# A nanobody against a RelE/ParE family toxin

The surface covered by this binder ran from the target's N-terminal strand across its neighbouring helices, mixing hydrophobic side chains with polar and charged ones. The target was a type II toxin-antitoxin system RelE/ParE family toxin from Bacteroidota, and the binder was a nanobody (VHH).

Target sequence: MKREVVITPLAFYEIENLFEFLVLKWNHKVKTKFSNKLNDIINLIADDPEMFPVSNKSRRIRKCVISKQSILFYKFNDKHIVILSLFDTRQDPNKINKIK

Starting nanobody sequence: QVQLVESGGGSVQAGGSLRLSCAASGSLSDFNIVGWFRQAPGKEREGVAALNTRDGDAYYANSVKGRFTVSLDNAKNTVYLQMNSLKPEDTALYYCAASRFSFGGRGYFGYYGYWGQGTQVTVSA

The two are predicted to dock like this:
């Protein structure tokens, strides 16, 4: 049984903000390239959710470095992959503690 | 901030046709998949038709294959669902939806981040 991918409201907001930033600072091609990369990584996670390192063992949160500027935080169970945050690494590191 | 607004719902006798429209406030080409879902009273929401905006491939639920056609008009920023040979079991609230992500064959009825409010289709015997 394949796991369903769920994207939290926080992650959805962060992804949309990043896409807007990429189009404004660069162009639509850069945004599309990043969007395709993110899509591919989420598919890899769905196929093998343990392939990326644990970030918070007690909350079973894992992280995948997407780029110098972006880290994808997720968790999973038998039925779901939950995309928790697409974190901008230039943000205050203390905001990582709020990812659930 | 993309808003999706459905129209074209209504009542029709079995064997009839309807065309649903879904207008978007932003460019639908920014999404990898656009599609239609439906929910009948007392049933779970189910996927009906989806269109991959990058390659134009369309995917259909088995219950509607050969009767329904999904299409996209990029110039009007509108997705359509042409519904022919309608049956009473097609009665449902129909939703337009869009996704920034494509999960291959597994994802065409999977995650959608943007949804319309729905338009009612009623098919009488």
């Amino acid at each position: 049984m394949k796991r369903e991918v769920v994207i939290t409201p926080l992650a959805f907001y962060e992804i949309e903000n990043l896409f807007e930033f990429l189009v404004l600072k660069w162009n639509h091609k850069v945004k599309t390239k990043f969007s395709n990369k993110l899509n591919d990584i989420i598919n890899l996670i769905a196929d093998d959710p343990e392939m990326f390192p644990v970030s918070n063992k007690s909350r079973r949160i894992r992280k995948c470095v997407i780029s110098k500027q972006s880290i994808l935080f997720y968790k999973f169970n038998d039925k779901h992959i939950v995309i928790l945050s697409l974190f901008d690494t230039r943000q205050d590191p203390n905001k990582i503690n709020k990812i659930k | 901030q993309v808003q999706l607004v459905e129209s074209g719902g209504g009542s029709v006798q079995a064997g009839g046709s309807l065309r649903l429209s879904c207008a978007a406030s932003g460019s639908l080409s920014d999404f990898n998949i656009v599609g239609w879902f439906r929910q009948a009273p007392g049933k779970e929401r189910e996927g009906v038709a989806a269109l991959n905006t990058r390659d134009g491939d369309a995917y259909y639920a088995n219950s509607v294959k050969g009767r329904f056609t999904v299409s996209l008009d990029n110039a009007k920023n509108t997705v359509y669902l042409q519904m022919n040979s309608l049956k009473p079991e097609d009665t449902a609230l129909y939703y337009c939806a869009a996704s920034r992500f494509s999960f291959g064959g597994r994802g065409y009825f999977g995650y959608y981040g943007y949804w319309g409010q729905g338009t009612q289709v009623t098919v009488s015997a």

Every structure and every effect on binding described here came from computation, not experiment. Residues are numbered sequentially along each chain, without an antibody numbering scheme. All mutations were in the binder, and each trial was built on and compared with the running best, initially the starting design.

## CDR3 along the helices and strand

Trial 1 put asparagine in place of Arg100, in the CDR3 loop, and the prediction was a large improvement. The starting design had no reliable placement on the target. Now Asn100 hydrogen-bonded to target Glu16 and Lys31, rested against Phe19 and made a backbone hydrogen bond with Asn39. A short, neutral amide can both donate and accept hydrogen bonds, which probably suited a spot between opposite charges. Asn100 was carried forward.

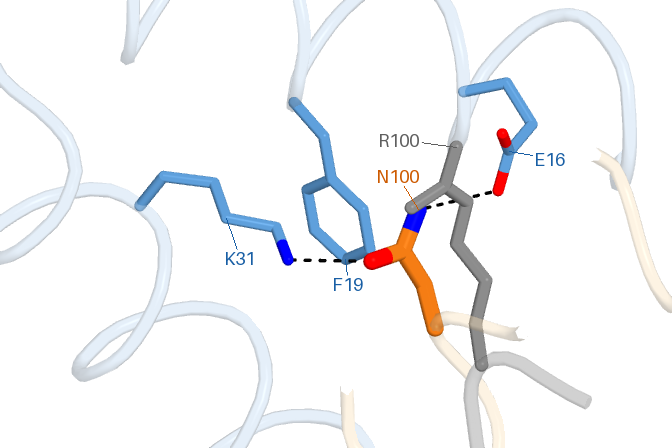
Asparagine (orange) in place of Arg100 (gray), with target Glu16, Phe19 and Lys31 in blue. Throughout, dashed lines are the polar contacts of just the one model drawn; the description keeps to bonds found in a majority of the models.

With tyrosine in place of Gly113 in trial 2, the modelled complex seemed far more loosely bound. Glycine had only grazed target Phe12, and the variant could not be placed with confidence, perhaps because there was little room for a ring. Glycine stayed.

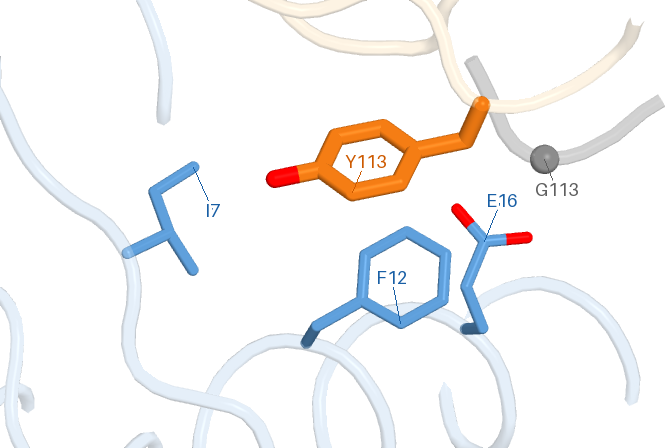
Tyrosine in place of Gly113, with target Ile7, Phe12 and Glu16.

Trial 3 combined phenylalanine in place of Gly105 with leucine in place of Gly113, and predicted affinity declined sharply. Gly105 had brushed target Glu4 and Val5, and Gly113 target Phe12; afterwards no dependable pose emerged. Glycine permits tight turns and close approaches, so either mutation might have disturbed the loop. Neither was kept.

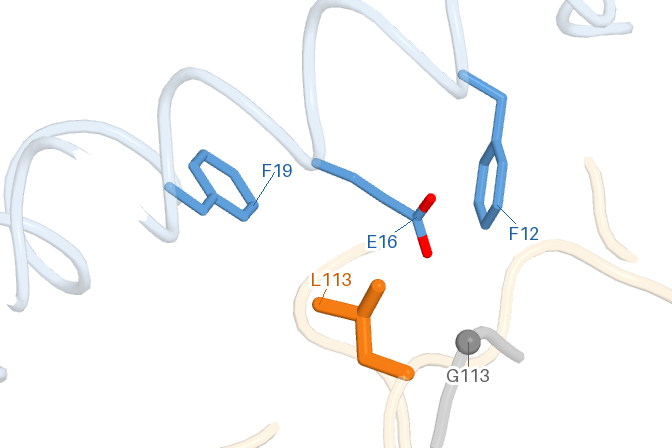
Leucine in place of Gly113, with target Phe12, Glu16 and Phe19.

In trial 4, glutamine in place of Asn100 and arginine in place of Gly110 produced looser predicted binding than the running best. Arg110 formed a salt bridge with target Glu4, where glycine had made no lasting contact. The longer Gln100 retained target Phe19, Lys31 and Asn39 but lost the hydrogen bond to Glu16. That loss may have outweighed the gain, and the pair was dropped.

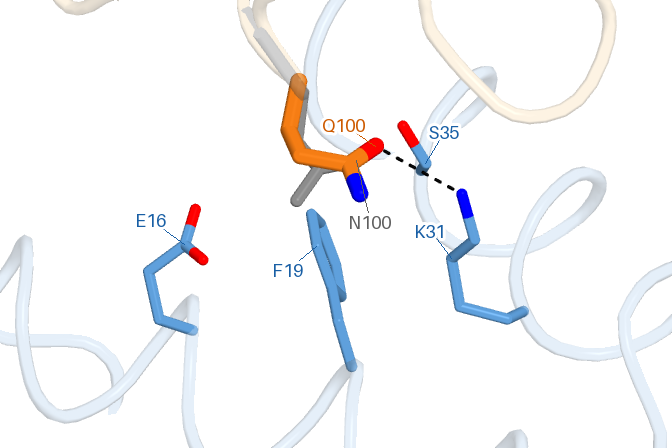
Glutamine in place of Asn100, with target Glu16, Phe19, Lys31 and Ser35.

Trial 5 put lysine in place of Phe103, a large computed regression from the running best. The ring had lain against target Val5, Ile7 and Ile42, whereas the variant found no convincing placement. Burying a charge among such hydrophobic residues was probably costly. Phe103 stayed.

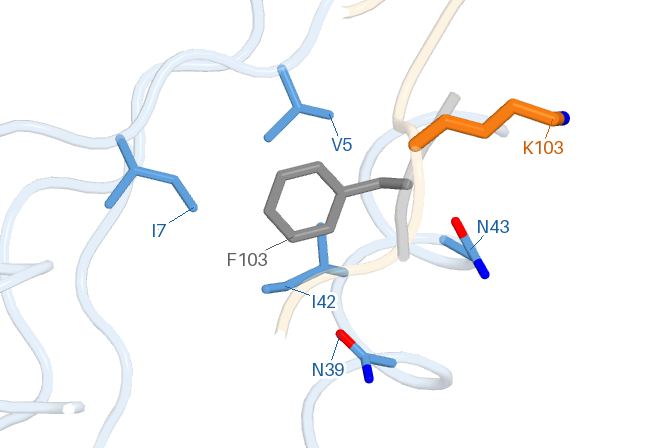
Lysine in place of Phe103, with target Val5, Ile7 and Ile42.

## CDR1 and the charged rim

With threonine in place of Asp30 and arginine in place of Gly110 in trial 6, the modelled complex seemed more tightly bound. In CDR1, Thr30 kept the packing against target His28 and the backbone hydrogen bond with Lys31, but lost aspartate's hydrogen bonds to His28 and Thr32. Arg110 only just reached target Glu4. These contacts did not explain the gain, and neither mutation could be credited alone. Both entered the running best.

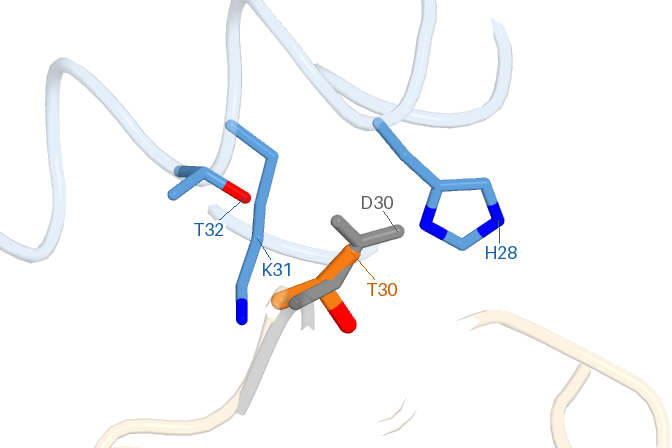
Threonine in place of Asp30, with target His28, Lys31 and Thr32.

Trial 7 combined phenylalanine in place of Ser102 with arginine in place of Tyr114, both in CDR3, and predicted affinity improved. Position 102 kept its backbone hydrogen bond with target Asn39 and added another with Asn43. Tyr114 had skimmed target Glu16, whereas Arg114 formed a salt bridge with Glu20. Elsewhere, binder Arg110 gained a hydrogen bond to the backbone of target Val5, while binder Arg106 lost its salt bridge with target Glu4. Better backbone positioning or the new charge pair could have helped, and both mutations were carried forward.

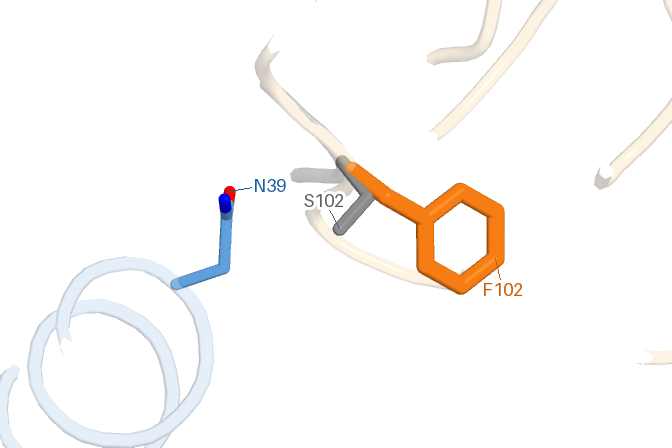
Phenylalanine in place of Ser102, with target Asn39.

## Around target Phe12 and Glu16

In trial 8, tyrosine in place of Gly113 produced much looser predicted binding than the updated running best. The ring packed against target Phe12 and Glu16, which glycine had scarcely reached, and binder Asn32 gained a hydrogen bond to target Ser35. However, Asn100 lost its bond to target Glu16, and Thr30 lost those it had by then formed to target Lys31 and Thr32. Added local packing apparently shifted the binder at the expense of other contacts, and the mutation was discarded.

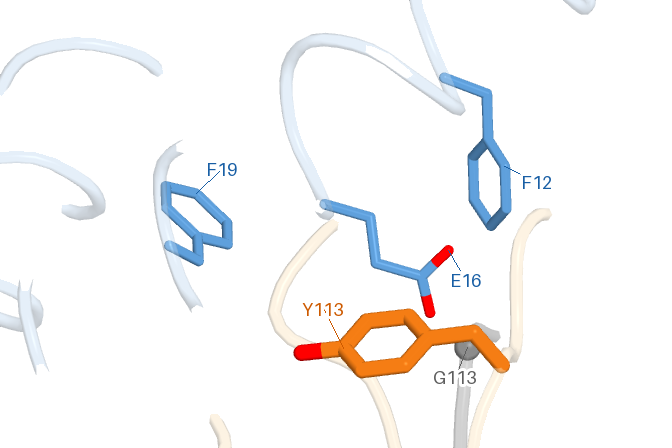
Tyrosine in place of Gly113, with target Phe12, Glu16 and Phe19.

Trial 9 put phenylalanine in place of Asn100 and tyrosine in place of Gly113, a large predicted regression. Phe100 lay against target Ile15 and Phe19 but could not reproduce asparagine's hydrogen bonds to Glu16 and Lys31. Tyr113 leaned on target Phe12. Because that tyrosine had fared badly alone, the share due to Phe100 was unclear. Neither was kept.

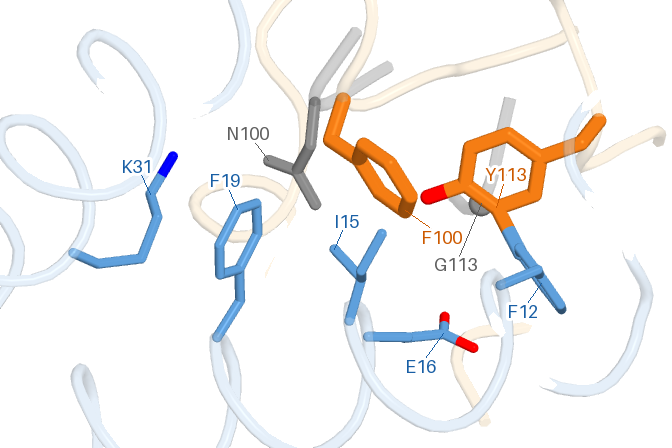
Phenylalanine in place of Asn100 and tyrosine in place of Gly113, with target Phe12, Ile15, Glu16 and Phe19.

With threonine in place of Tyr111 and tyrosine in place of Gly113 in trial 10, the modelled complex seemed far more loosely bound. Tyr111 had covered target Val6, Ile7 and Phe12 and hydrogen-bonded to the backbone of Ile7. The variant had no trustworthy pose, suggesting that a ring at 113 could not stand in for it. Both mutations were dropped.

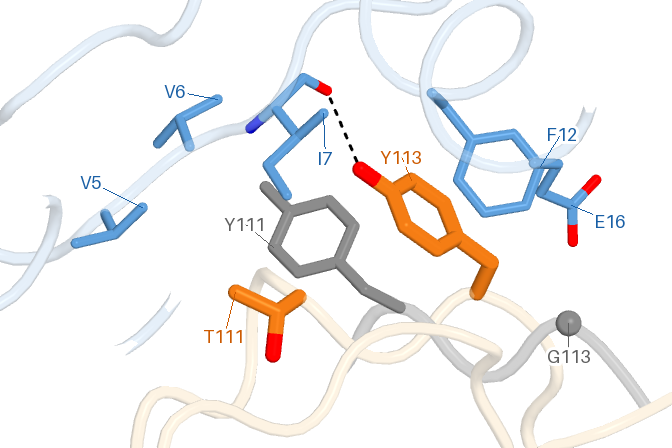
Threonine in place of Tyr111 and tyrosine in place of Gly113, with target Val6, Ile7, Phe12 and Glu16.

For trial 11, with only threonine in place of Tyr111, predicted affinity declined steeply. Again the binder could not be placed reliably, so this mutation was damaging by itself. Threonine also has a hydroxyl, but presumably lacked the reach and broad face to span the target's strand and helix. Tyr111 stayed.

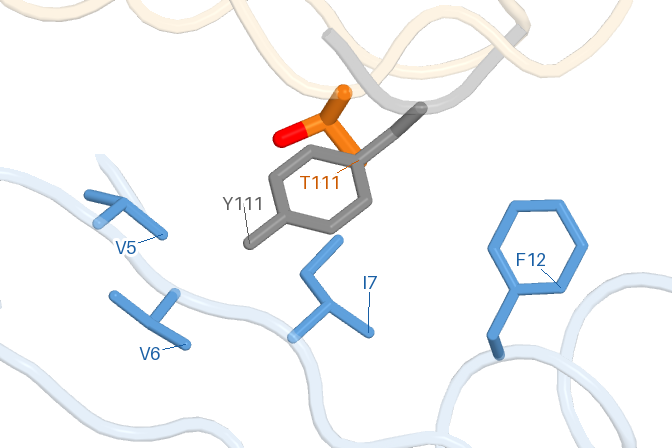
Threonine in place of Tyr111, with target Val5, Val6, Ile7 and Phe12.

In trial 12, aspartate back in place of Thr30 and tyrosine in place of Gly113 produced much looser predicted binding. Asp30 packed against target His28 and held Lys31 and Thr32 only through backbone hydrogen bonds. Tyr113 pressed on target Glu16, which lost its bond to binder Asn100, and the salt bridge from Arg114 to target Glu20 disappeared. The tyrosine could have accounted for the decline, leaving aspartate's effect unresolved. The pair was set aside.

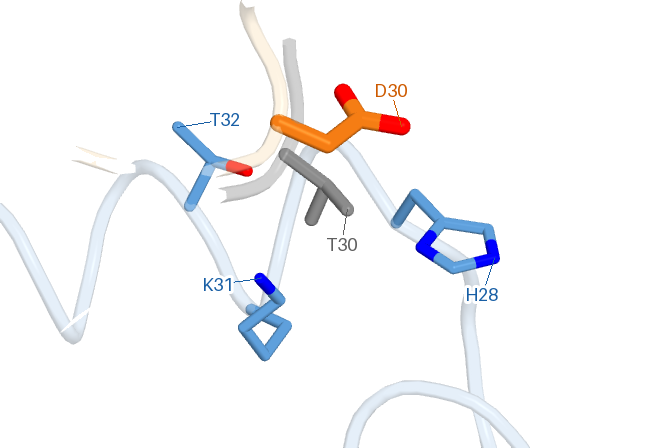
Aspartate in place of Thr30, with target His28, Lys31 and Thr32.

## The middle of CDR3 and the hydrophobic patch

Trial 13 put histidine in place of Asn100 and glutamine in place of Arg106, a predicted regression from the running best. His100 packed against target Phe19 and Glu20, with only backbone hydrogen bonds to Glu16 and Lys31. Arg106, despite the like charge of target Lys2, had packed against that residue and Ala46, bonded to the backbone of Arg3 and formed a salt bridge with Asp47. Gln106 exchanged all this for a hydrogen bond to the backbone of target Val5. Either change could have been responsible, and neither was kept.

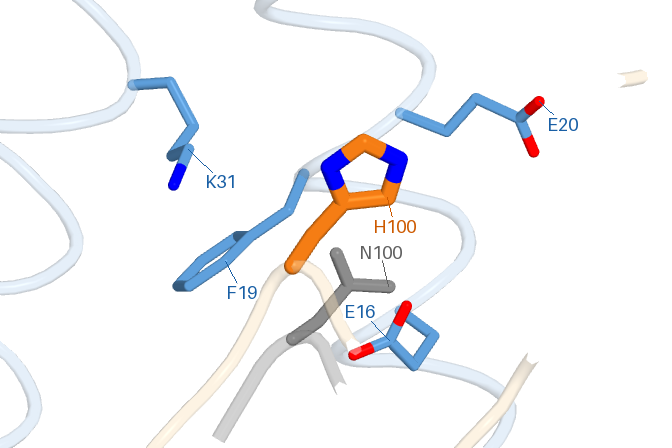
Histidine in place of Asn100, with the old binder laid onto the new pose beside target Glu16, Phe19, Glu20 and Lys31.

With isoleucine in place of Phe101 and methionine in place of Arg106 in trial 14, the modelled complex seemed much more loosely bound. Phe101 had nestled against target Ile7, Phe12 and Ile15, but the variant had no clear placement. Removing a ring and a salt-bridging charge together left their contributions inseparable. Both mutations were discarded.

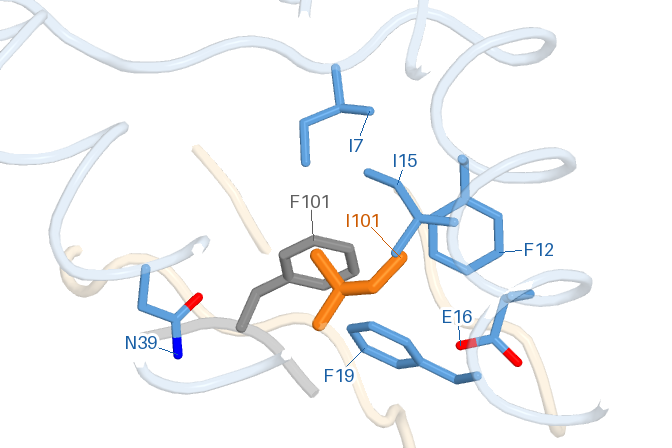
Isoleucine in place of Phe101, with target Ile7, Phe12 and Ile15.

Trial 15 combined leucine in place of Phe103 with valine in place of Tyr112, and predicted affinity fell sharply. No credible pose remained. Tyr112 had only grazed target Phe12, so losing the ring against target Val5, Ile7 and Ile42 seemed the likelier cause, although Tyr112 might have supported the loop. The running best stood.

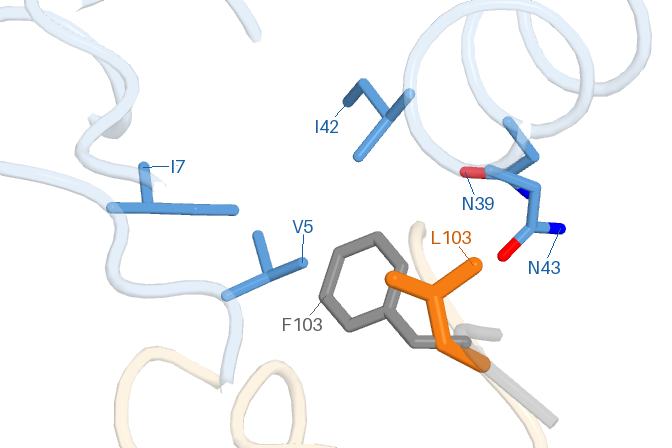
Leucine in place of Phe103, with target Val5, Ile7 and Ile42.

In trial 16, leucine in place of Phe101 produced looser predicted binding. Leucine still met target Phe12 and Ile15 but no longer packed against Ile7. Despite some new contacts elsewhere, binder Thr30 lost hydrogen bonds to target Lys31 and Thr32, as did Asn100 to target Glu16. Hydrophobic character alone seemed insufficient without the ring's size and shape, and Phe101 stayed.

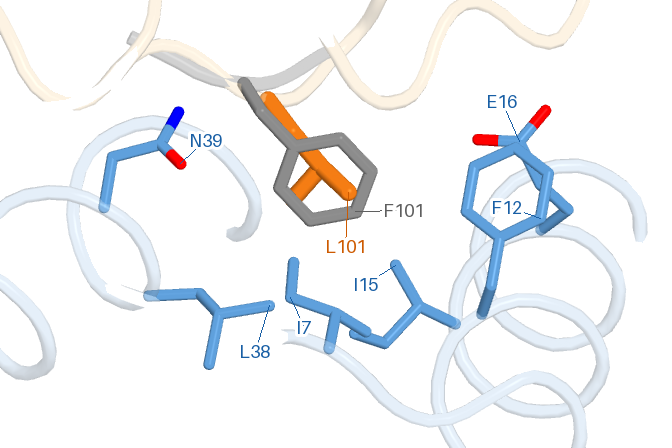
Leucine in place of Phe101, with target Ile7, Phe12 and Ile15.

Trial 17 put tyrosine in place of Phe101 and glutamine in place of Arg106, a computed regression. Tyr101 preserved the ring's contacts, extended them to target Glu16 and Phe19, and hydrogen-bonded to Glu16. Gln106, however, made no lasting contact, while binder Arg110 and Arg114 lost their bonds to target Val5 and Glu20, respectively. Losing Arg106 was a plausible cause, though the added hydroxyl could also have shifted the loop. Neither mutation was kept.

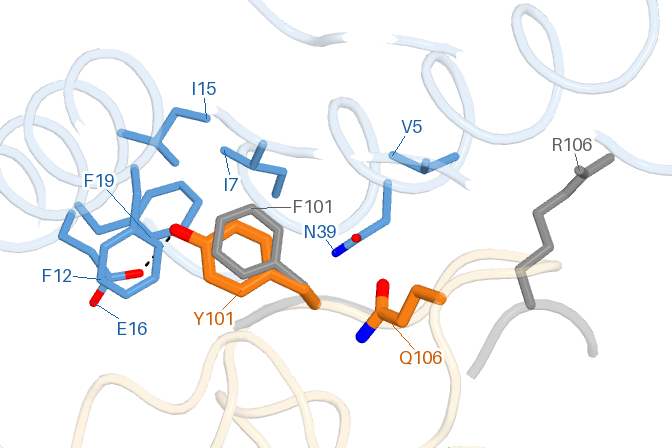
Tyrosine in place of Phe101 and glutamine in place of Arg106, with target Ile7, Phe12, Ile15, Glu16 and Phe19.

With serine in place of Phe103 in trial 18, the modelled complex seemed far more loosely bound. Serine merely brushed target Val5, giving up Ile7 and Ile42, and binder Phe102 lost its backbone hydrogen bond with target Asn43. The small polar side chain probably left the hydrophobic patch unfilled. Phe103 was retained.

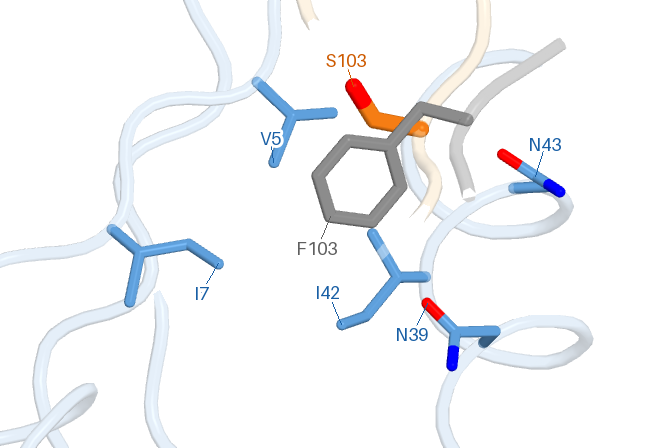
Serine in place of Phe103, with target Val5, Ile7, Ile42 and Asn43.

Trial 19 combined arginine in place of Thr30 with leucine in place of Phe103, and predicted affinity declined greatly. Arg30 packed against and hydrogen-bonded to target His28 and made a backbone bond with Thr32, but let go of Lys31. Leu103 packed only against target Val5. This fitted a need for the full ring at 103, although leucine was never tested there alone. The pair was dropped.

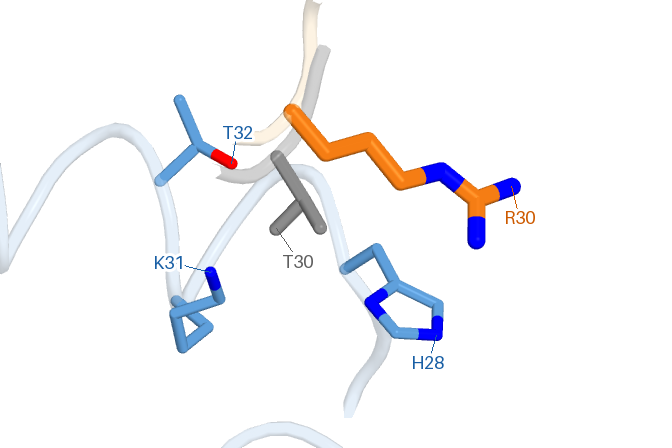
Arginine in place of Thr30, with target His28, Lys31 and Thr32.

## The whole interface

The overall best was the design from trial 7, which differed from the start by Thr30, Asn100, Phe102, Arg110 and Arg114. It was predicted to bind far better than the starting design, with moderate confidence in its modelled interface.

Final nanobody sequence: QVQLVESGGGSVQAGGSLRLSCAASGSLSTFNIVGWFRQAPGKEREGVAALNTRDGDAYYANSVKGRFTVSLDNAKNTVYLQMNSLKPEDTALYYCAASNFFFGGRGYFRYYGRWGQGTQVTVSA

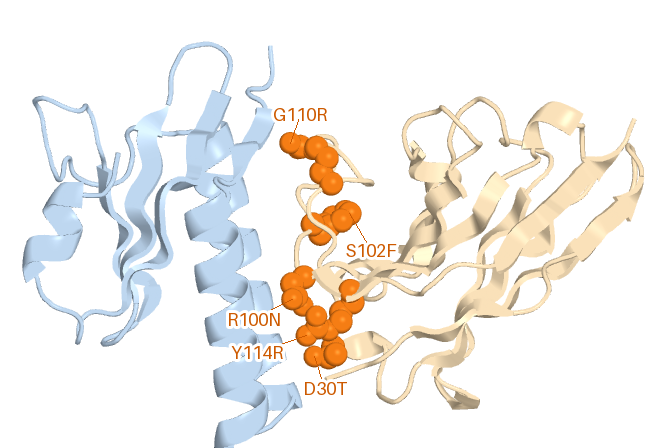
The final complex, with the target pale blue, the binder pale orange and side chains that differ from the start as orange spheres.

The predictions favoured an aromatic core in CDR3: Phe101 against target Ile7, Phe12 and Ile15; Phe103 against target Val5, Ile7 and Ile42; and Tyr111 across target Val6, Ile7 and Phe12. Beside that core they favoured a short, neutral amide at binder position 100, bridging target Glu16 and Lys31. This was the only gain traced to a single mutation.

Around the rim, the favoured design paired binder Arg106, Arg110 and Arg114 with target Asp47, Glu4 and Glu20, respectively. Its small, polar Thr30 bonded to target Lys31 and Thr32, and Phe102 made backbone bonds with target Asn39 and Asn43. These preferences were less certain, because those positions only ever changed alongside another.

The predictions argued against bulk in place of Gly113, a return to arginine at 100, and smaller or charged replacements for the core rings. They also warned against trusting a new local contact when it came at the cost of hydrogen bonds elsewhere in the interface.